Target, an EthD family reductase: MIKVNVLYPNGPQATFDFDYYRNTHLPLVAELLGDALQDKHVEMGLDASPGGEKAPYIAIGSLYFATVEAFHASLGPHAEQLMADVINFTNTQPSFQVSELL

Starting minibinder, 91 residues: GLLEEVREILRLAREGLGPQFRFLAEFFYQSVLYAERHRREGVDADTYARIFEPYMRAFERLAERRGDEEARRVLRRMRRFVERLLRRLRQ

Structure prediction before any mutation:
Amino acid sequence: MIKVNVLYPNGPQATFDFDYYRNTHLPLVAELLGDALQDKHVEMGLDASPGGEKAPYIAIGSLYFATVEAFHASLGPHAEQLMADVINFTNTQPSFQVSELL
Amino acid sequence: GLLEEVREILRLAREGLGPQFRFLAEFFYQSVLYAERHRREGVDADTYARIFEPYMRAFERLAERRGDEEARRVLRRMRRFVERLLRRLRQ
């Protein structure tokens, strides 16, 4: 199983609409990716680091797939639509990490 | 080699294009890396094309909608790269 983290960087001007992400964006992702998407959730960054620093990410989206091939094959046809939706919930530029669950 | 070419495509997108183009170029690059690493596992060219060609097509549609000449230059490199990659995979 693999996990795709969508990392939305925090900053003084960063905004993130968690209600839209949870109620509109993630359901759109699930609709378009279909059975390839095995699970999904979003995490809100907390300013609870030991040094009192702000969370490095305002939000982290998590998407789960059986394989890297399933991820790319399902995302590819819908990448433009899904990326166009990003402006509707955040002013940040996300980065991505693809990882294997051990 | 081919991996050098796709790295150059990503570099040009990162340096000269807006965020949506950079995003599509990044996924194009990652999908090409994945396809090349797993080439010897018996996955055919049509399967690999389904992985990376949609990102190029999305890039093409965005470039056309915005009339972005720098994006069109990067797209021409992507097209040539894909043609060469598919020829190698079909051999």

The site spans the target's mostly helical stretch from Val68 to Ile87 and neighbouring strand and loop residues. Target Phe71, Leu75, Met83 and Phe96 offer a hydrophobic surface, while its Glu69, His72 and Glu80 offer polar partners. The binder meets them with helices 2 and 3.

Every structure, gain and loss described here is a computational estimate, not a measurement. Each trial mutates the current lead, initially the starting design. Residues belong to the binder unless marked as the target's.

## Trial 1

Problem: Is S31N+Y34R+P54Y predicted to help or harm binding?

Solution: It is predicted to harm it. In the current lead, Ser31 rests against target His72, Tyr34 against target Val68 and Glu69, and Pro54 against target Gly76. The variant cannot be placed reliably. Larger side chains at 31 and 54 may crowd the interface, outweighing any attraction between arginine and glutamate.

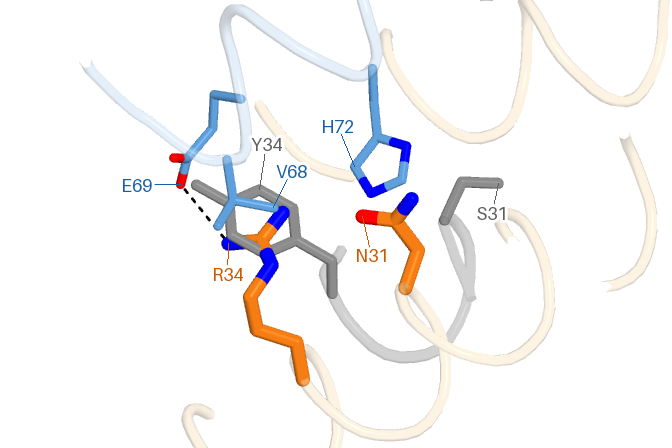
Y34R and S31N beside target Val68, Glu69 and His72, with old side chains gray, new ones orange and target residues blue. The close-ups each come from a single predicted structure, whose polar contacts are dashed; only those that persist from model to model count as bonds in the text.

## Trial 2

Problem: Should I expect Q20K+S31G+R61Y to leave binding intact, or change it?

Solution: Expect a change for the worse. Gln20 only brushes the target, but Ser31 meets target His72 and Arg61 forms a salt bridge with target Glu80. No dependable complex emerges. Tyrosine cannot supply that positive charge, and glycine may loosen helix 2.

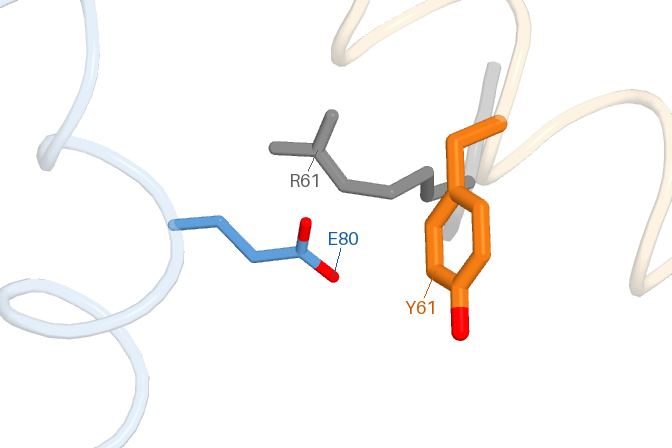
R61Y beside target Glu80.

## Trial 3

Problem: Suppose someone swaps in Y34A+R61Y. Is that an upgrade for binding?

Solution: No, a predicted downgrade. Alanine removes the ring covering target Val68 and Glu69, while tyrosine removes a charge paired with target Glu80. The binder's placement becomes uncertain, and either loss could be responsible.

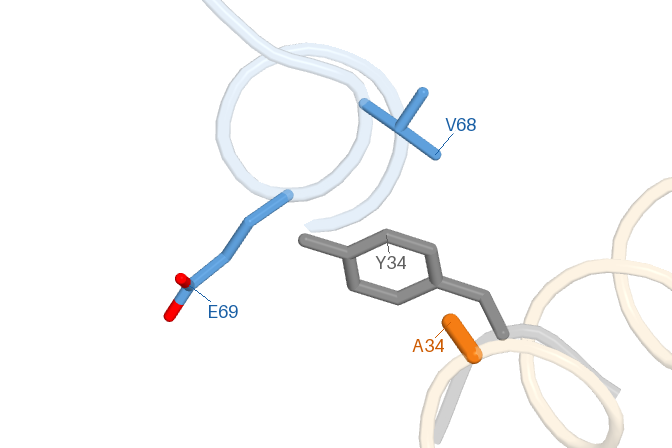
Y34A, laid onto the earlier design's pose, beside target Val68 and Glu69.

## Trial 4

Problem: If F23W+F27S+Q30S is made, does binding suffer?

Solution: Yes, predicted binding suffers. Phe23 and Phe27 together cover target Phe71, Leu75, Met83 and Phe96, whereas Gln30 has no lasting partner. The variant finds no convincing fit. Serine probably leaves hydrophobic surface uncovered, and tryptophan may be too large.

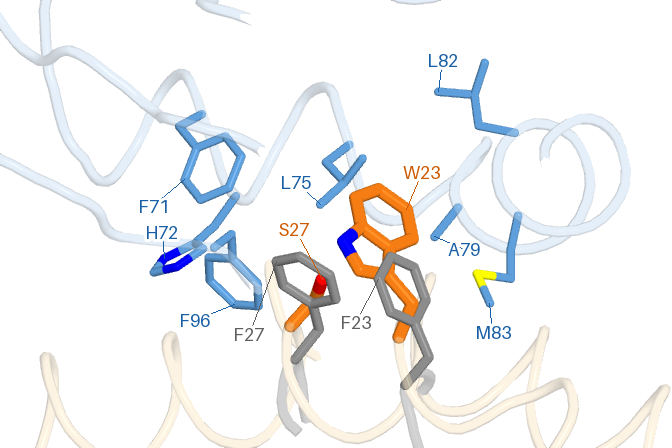
F23W and F27S among target residues including Phe71, Leu75, Met83 and Phe96.

## Trial 5

Problem: Plainly put, does Q20Y help or harm binding?

Solution: It harms predicted binding. Gln20, early in helix 2, only grazes target Met83 and Ala84, yet tyrosine here leaves the docking unresolved. A rigid ring may fit poorly, but such light contacts do not really explain the result.

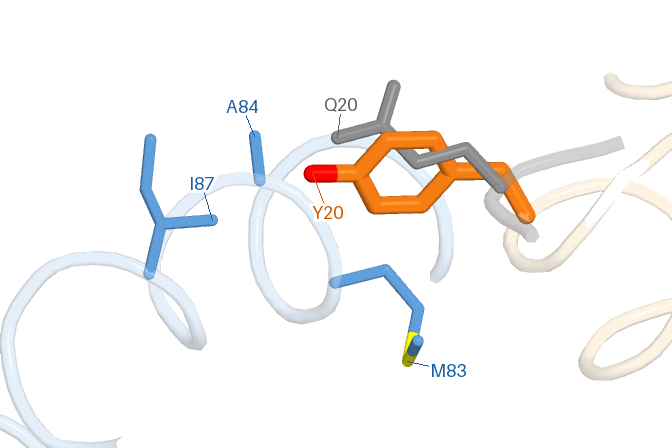
Q20Y beside target Met83, Ala84 and Ile87.

## Trial 6

Problem: Should I expect binding to stay intact with S31Y+Y55E, or to change?

Solution: Expect it to worsen. Tyr55 on helix 3 hydrogen-bonds to target His72 and lies against target Leu75, Gly76 and Ala79, while Ser31 touches the same histidine. The new arrangement is uncertain. Glutamate plausibly suits this uncharged patch poorly, and a ring at 31 may crowd it.

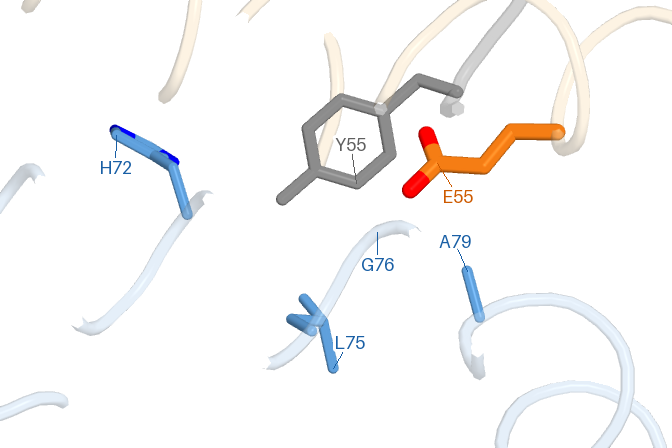
Y55E beside target His72, Leu75, Gly76 and Ala79.

## Trial 7

Problem: Suppose L62M goes in. Is that an upgrade?

Solution: Yes, a predicted upgrade, and it becomes the current lead. Leu62 on helix 3 skims target Glu80, while Met62 has no consistent target contact. Elsewhere, Tyr48 gains packing and a hydrogen bond with target Glu69, Leu24 reaches target Ala79, and Tyr55 loses target Leu75. The benefit seems indirect: flexible, unbranched methionine may let the helices settle differently.

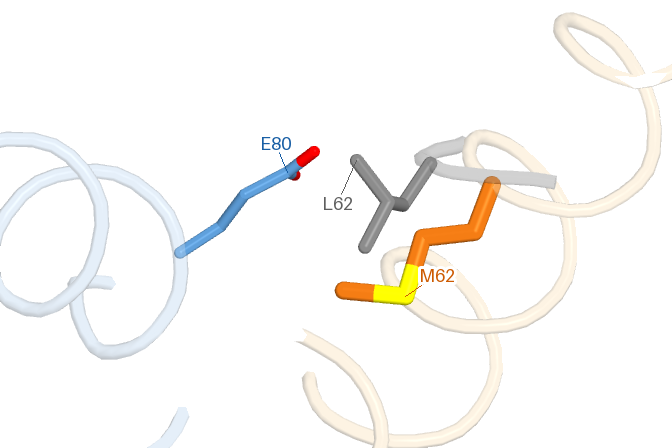
L62M beside target Glu80.

## Trial 8

Problem: Would binding suffer with F27Y+Y48M?

Solution: Yes, it is predicted to suffer. Phe27 sits against target Phe71, Leu75 and Phe96, and Tyr48 hydrogen-bonds to target Glu69. The variant has no trustworthy bound structure. Tyrosine preserves the ring at 27, whereas methionine lacks the hydroxyl used at 48, a plausible cost that this pair does not isolate.

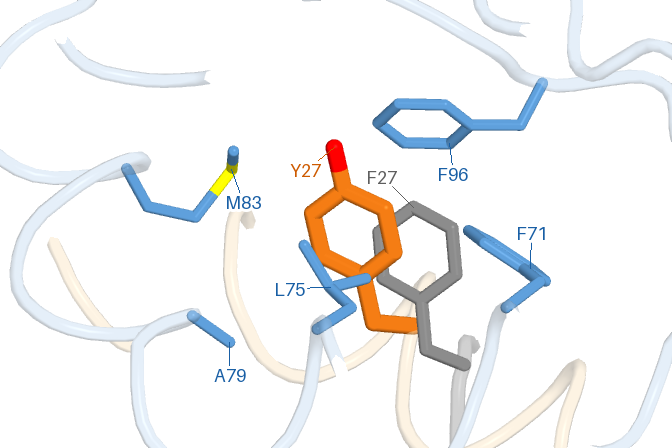
F27Y beside target Phe71, Leu75, Ala79, Met83 and Phe96.

## Trial 9

Problem: Does Q20S+F27L+A58P help binding or harm it?

Solution: It harms predicted binding severely. Gln20 and Ala58 make only glancing contacts, while Phe27 presses on target Phe71, Leu75 and Phe96. No clear docking remains. Leucine gives up aromatic packing, and proline, lacking a backbone amide hydrogen, may disrupt helix 3.

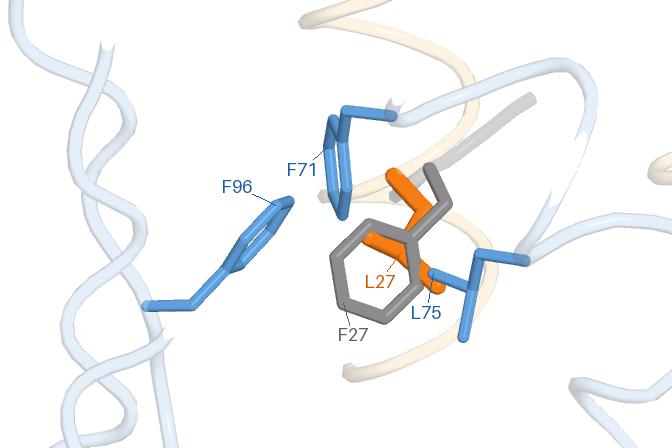
F27L beside target Phe71, Leu75 and Phe96.

## Trial 10

Problem: Should I expect R22E+R65Q to preserve binding or change it?

Solution: Expect a large change for the worse. Arg22 lightly touches target Gln93, and Arg65 forms a salt bridge with target Glu80. The variant cannot be positioned with confidence. Removing two positive charges and adding a negative one probably suits this glutamate-bearing site badly.

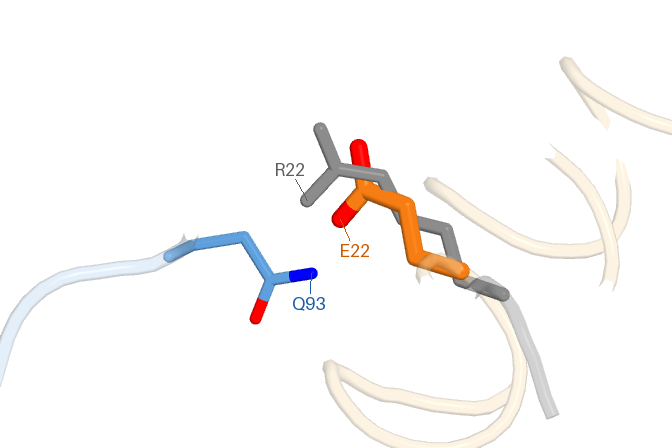
R22E beside target Gln93.

## Trial 11

Problem: Suppose someone introduces Q20V+R65K. Is that an upgrade?

Solution: No, a steep predicted downgrade. Gln20 brushes target Glu80, Met83 and Ala84, and Arg65 pairs with that glutamate; the replacements' contacts are unresolved. Lysine keeps the charge but lacks arginine's reach and forked hydrogen-bonding group, while valine favors helices less than glutamine does. Either could matter.

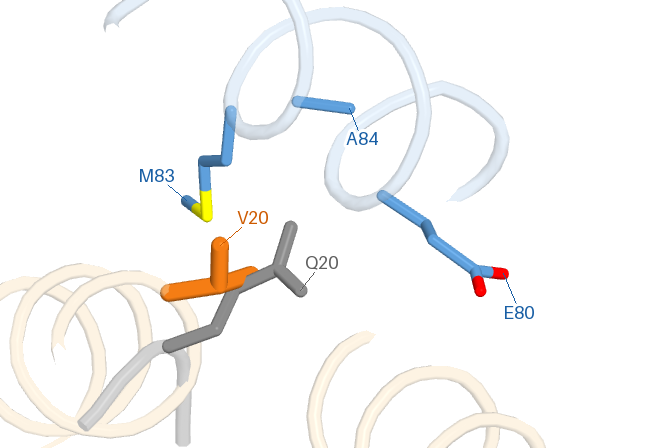
Q20V beside target Glu80, Met83 and Ala84.

## Trial 12

Problem: If Y48H+R61Y+R65K is made, does binding suffer?

Solution: Yes, predicted binding suffers badly. Tyr48 hydrogen-bonds to target Glu69, and both arginines form salt bridges with target Glu80. With all three replaced, no reliable complex forms in the prediction. Helix 3 may lose its hold on both glutamates at once.

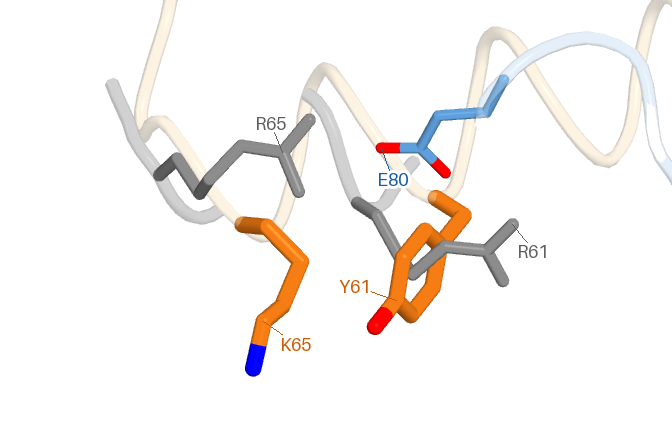
R61Y and R65K beside target Glu80.

## Trial 13

Problem: In plain terms, does A58V help or harm?

Solution: It greatly harms predicted binding. Ala58 just reaches target Glu80, and valine alone is enough to leave the binder's placement in doubt. A side chain that branches next to the backbone may keep helix 3 from approaching the target closely.

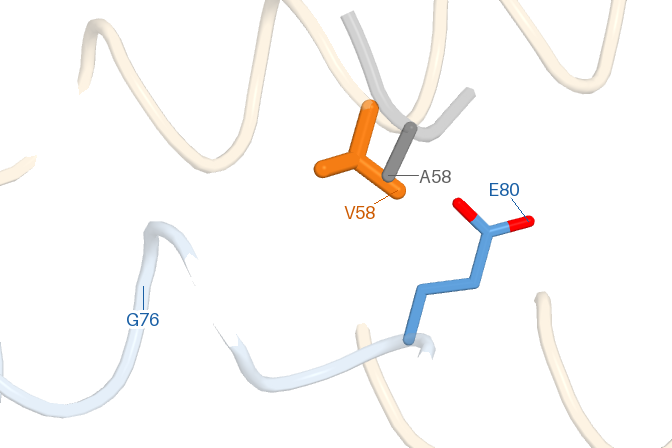
A58V beside target Gly76 and Glu80.

## Trial 14

Problem: Should I expect A58E+R61Y to leave binding as it is?

Solution: No, expect it to become much worse. Ala58 lies near target Glu80, which pairs with Arg61. The new contacts cannot be assigned, but adding an acid while removing the arginine could turn local attraction into repulsion.

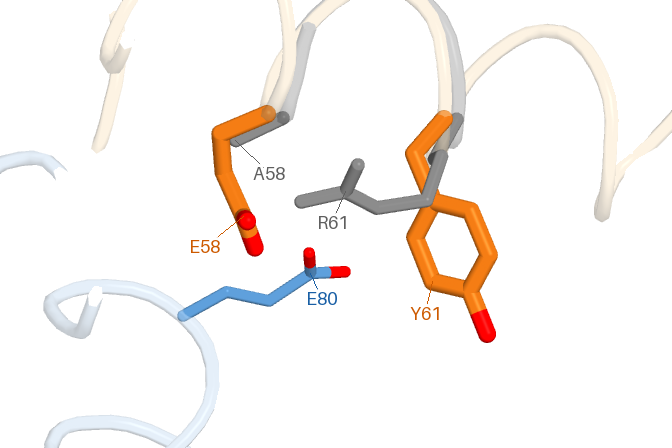
A58E and R61Y, laid onto the earlier design's pose, beside target Glu80.

## Trial 15

Problem: Suppose P54G+A58S is swapped in. Is that an upgrade?

Solution: Yes, a large predicted upgrade, and both mutations join L62M in the current lead. Pro54 rests on target Gly76 and Pro77, which Gly54 only grazes. Where Ala58 brushes target Glu80, Ser58 hydrogen-bonds to the backbone of target Gly76 and Pro77. Removing proline may relax helix 3 while the small hydroxyl anchors it, though neither mutation is tested alone.

Elsewhere, Arg61 trades its salt bridge for a hydrogen bond to the backbone of target Pro77. Thr47 gains packing with target Glu69 and Tyr55 with target His72, while Leu24 leaves target Ala79.

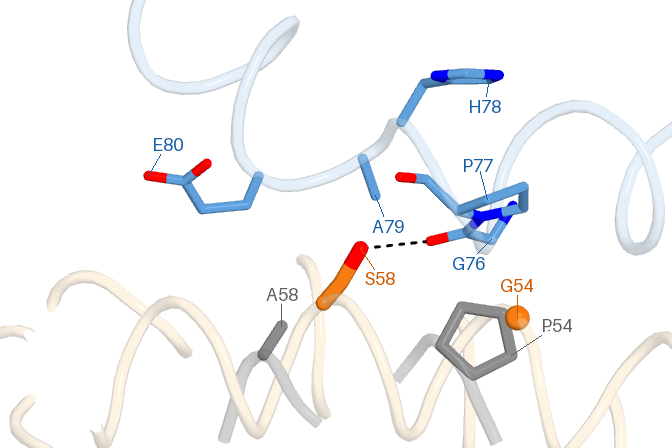
A58S and P54G along target Gly76 to Glu80.

## Trial 16

Problem: Would binding suffer if Y34S were made?

Solution: Yes, modelled binding suffers. Tyr34 covers target Val68, whereas serine merely skims target Glu69. Ser58 gains a hydrogen bond to the backbone of target Ala79, but that apparently cannot make up for losing a ring against the hydrophobic valine.

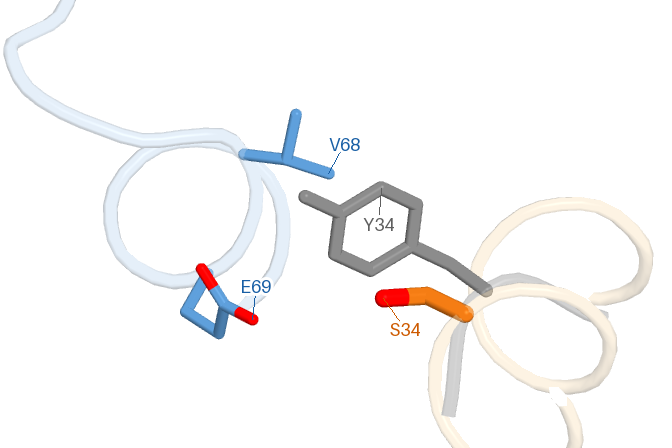
Y34S beside target Val68 and Glu69.

## Trial 17

Problem: Does F27Y+Q30H+Y34H help or harm binding?

Solution: It helps predicted binding, and all three mutations enter the current lead. Tyr27 keeps phenylalanine's contacts with target Phe71, Leu75 and Phe96 and adds target Met83. Gln30 hardly reaches target His72, but His30 hydrogen-bonds to it and packs against it and target Phe96 and Val98. His34 retains target Val68. Phe23 also gains target Val6 and Ser95, and Leu24 regains target Ala79.

Histidine's polar ring seems well suited to the mixed surface at 30, though the credit cannot be divided. Tyr27 fits here, which suggests that Y48M, or the different background, accounts for trial 8.

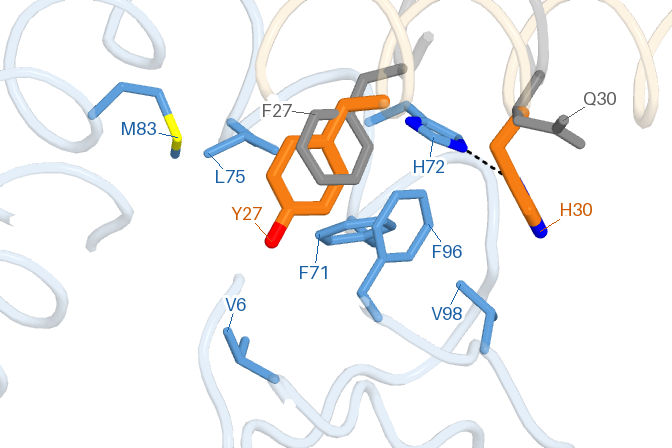
F27Y and Q30H among target residues including Phe71, His72, Met83, Phe96 and Val98.

## Trial 18

Problem: Should I expect P19T+S58D to leave binding intact, or change it?

Solution: Expect a sharp change for the worse. Asp58 keeps serine's hydrogen bonds to the backbone of target Ala79 and Glu80, but loses the one to target Gly76 and puts a negative charge near the glutamate. Repulsion is a likely contributor. Thr19 also makes less contact than proline with target Gln93, Phe23 loses target Val6, and Arg61 stops packing against target Glu80.

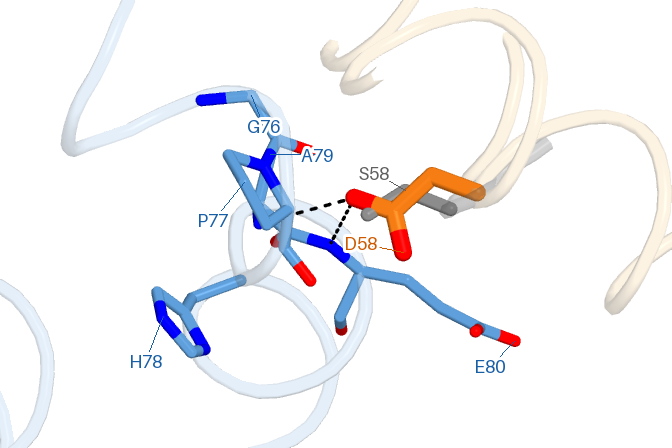
S58D along target Gly76 to Glu80.

## Trial 19

Problem: If R22V+G54V+R65K is made, does binding suffer?

Solution: Yes, predicted binding suffers heavily. Arg22 hydrogen-bonds to the backbone of target Pro94, Gly54 lies close to target Gly76 and Pro77, and Arg65 pairs with target Glu80. The variant has no well-defined fit. Valine's side chain cannot donate that hydrogen bond at 22 and may obstruct the approach at 54, while lysine may pair less well.

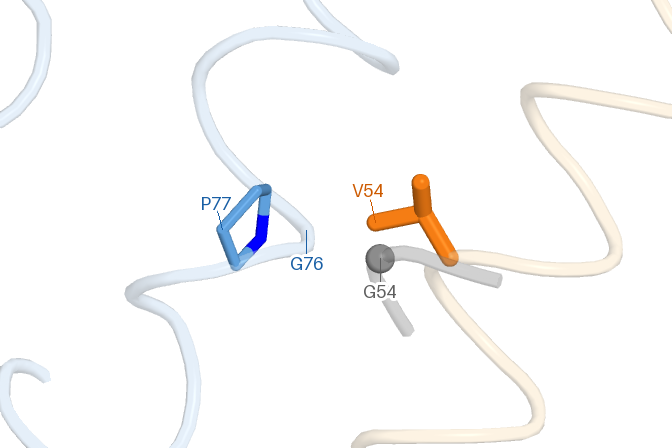
G54V beside target Gly76 and Pro77.

## What the predictions favor

The best design comes from trial 17 and carries F27Y+Q30H+Y34H+P54G+A58S+L62M. It is predicted to bind far better than the starting design, with a confidently modelled interface.

Its sequence: GLLEEVREILRLAREGLGPQFRFLAEYFYHSVLHAERHRREGVDADTYARIFEGYMRSFERMAERRGDEEARRVLRRMRRFVERLLRRLRQ

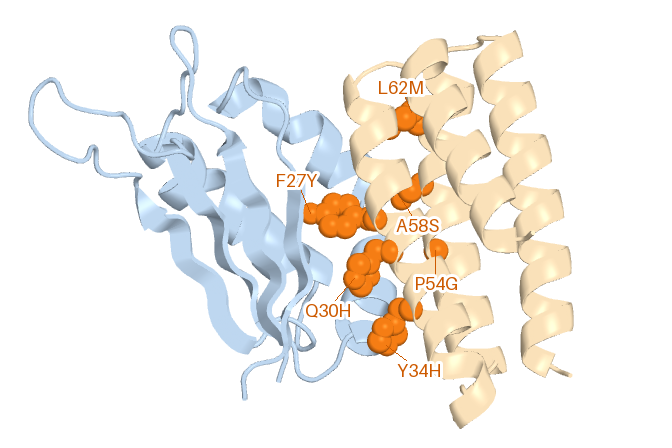
The whole final complex, with the target pale blue, the binder pale orange and side chains that differ from the start as orange spheres.

On helix 2, the predictions favor rings. Phe23 and Tyr27 cover the hydrophobic patch around target Met83 and Phe96, His30 combines packing with a hydrogen bond to target His72, and tyrosine or histidine at 34 covers target Val68.

On helix 3, they favor hydrogen-bonding tyrosines at 48 and 55, facing target Glu69 and His72, and small residues where the helix passes target Gly76 to Glu80: glycine at 54 and serine at 58. Methionine does better than leucine at 62. Arginine remains at 61 and 65, near target Glu80. Every variant replacing either fares worse, though always with other mutations present.

The predictions argue most directly against tyrosine at 20, serine at 34 and valine at 58, each tested alone. Combined mutations also suggest avoiding the loss of the ring at 27, bulk at 31 or 54, and proline or a negative charge at 58.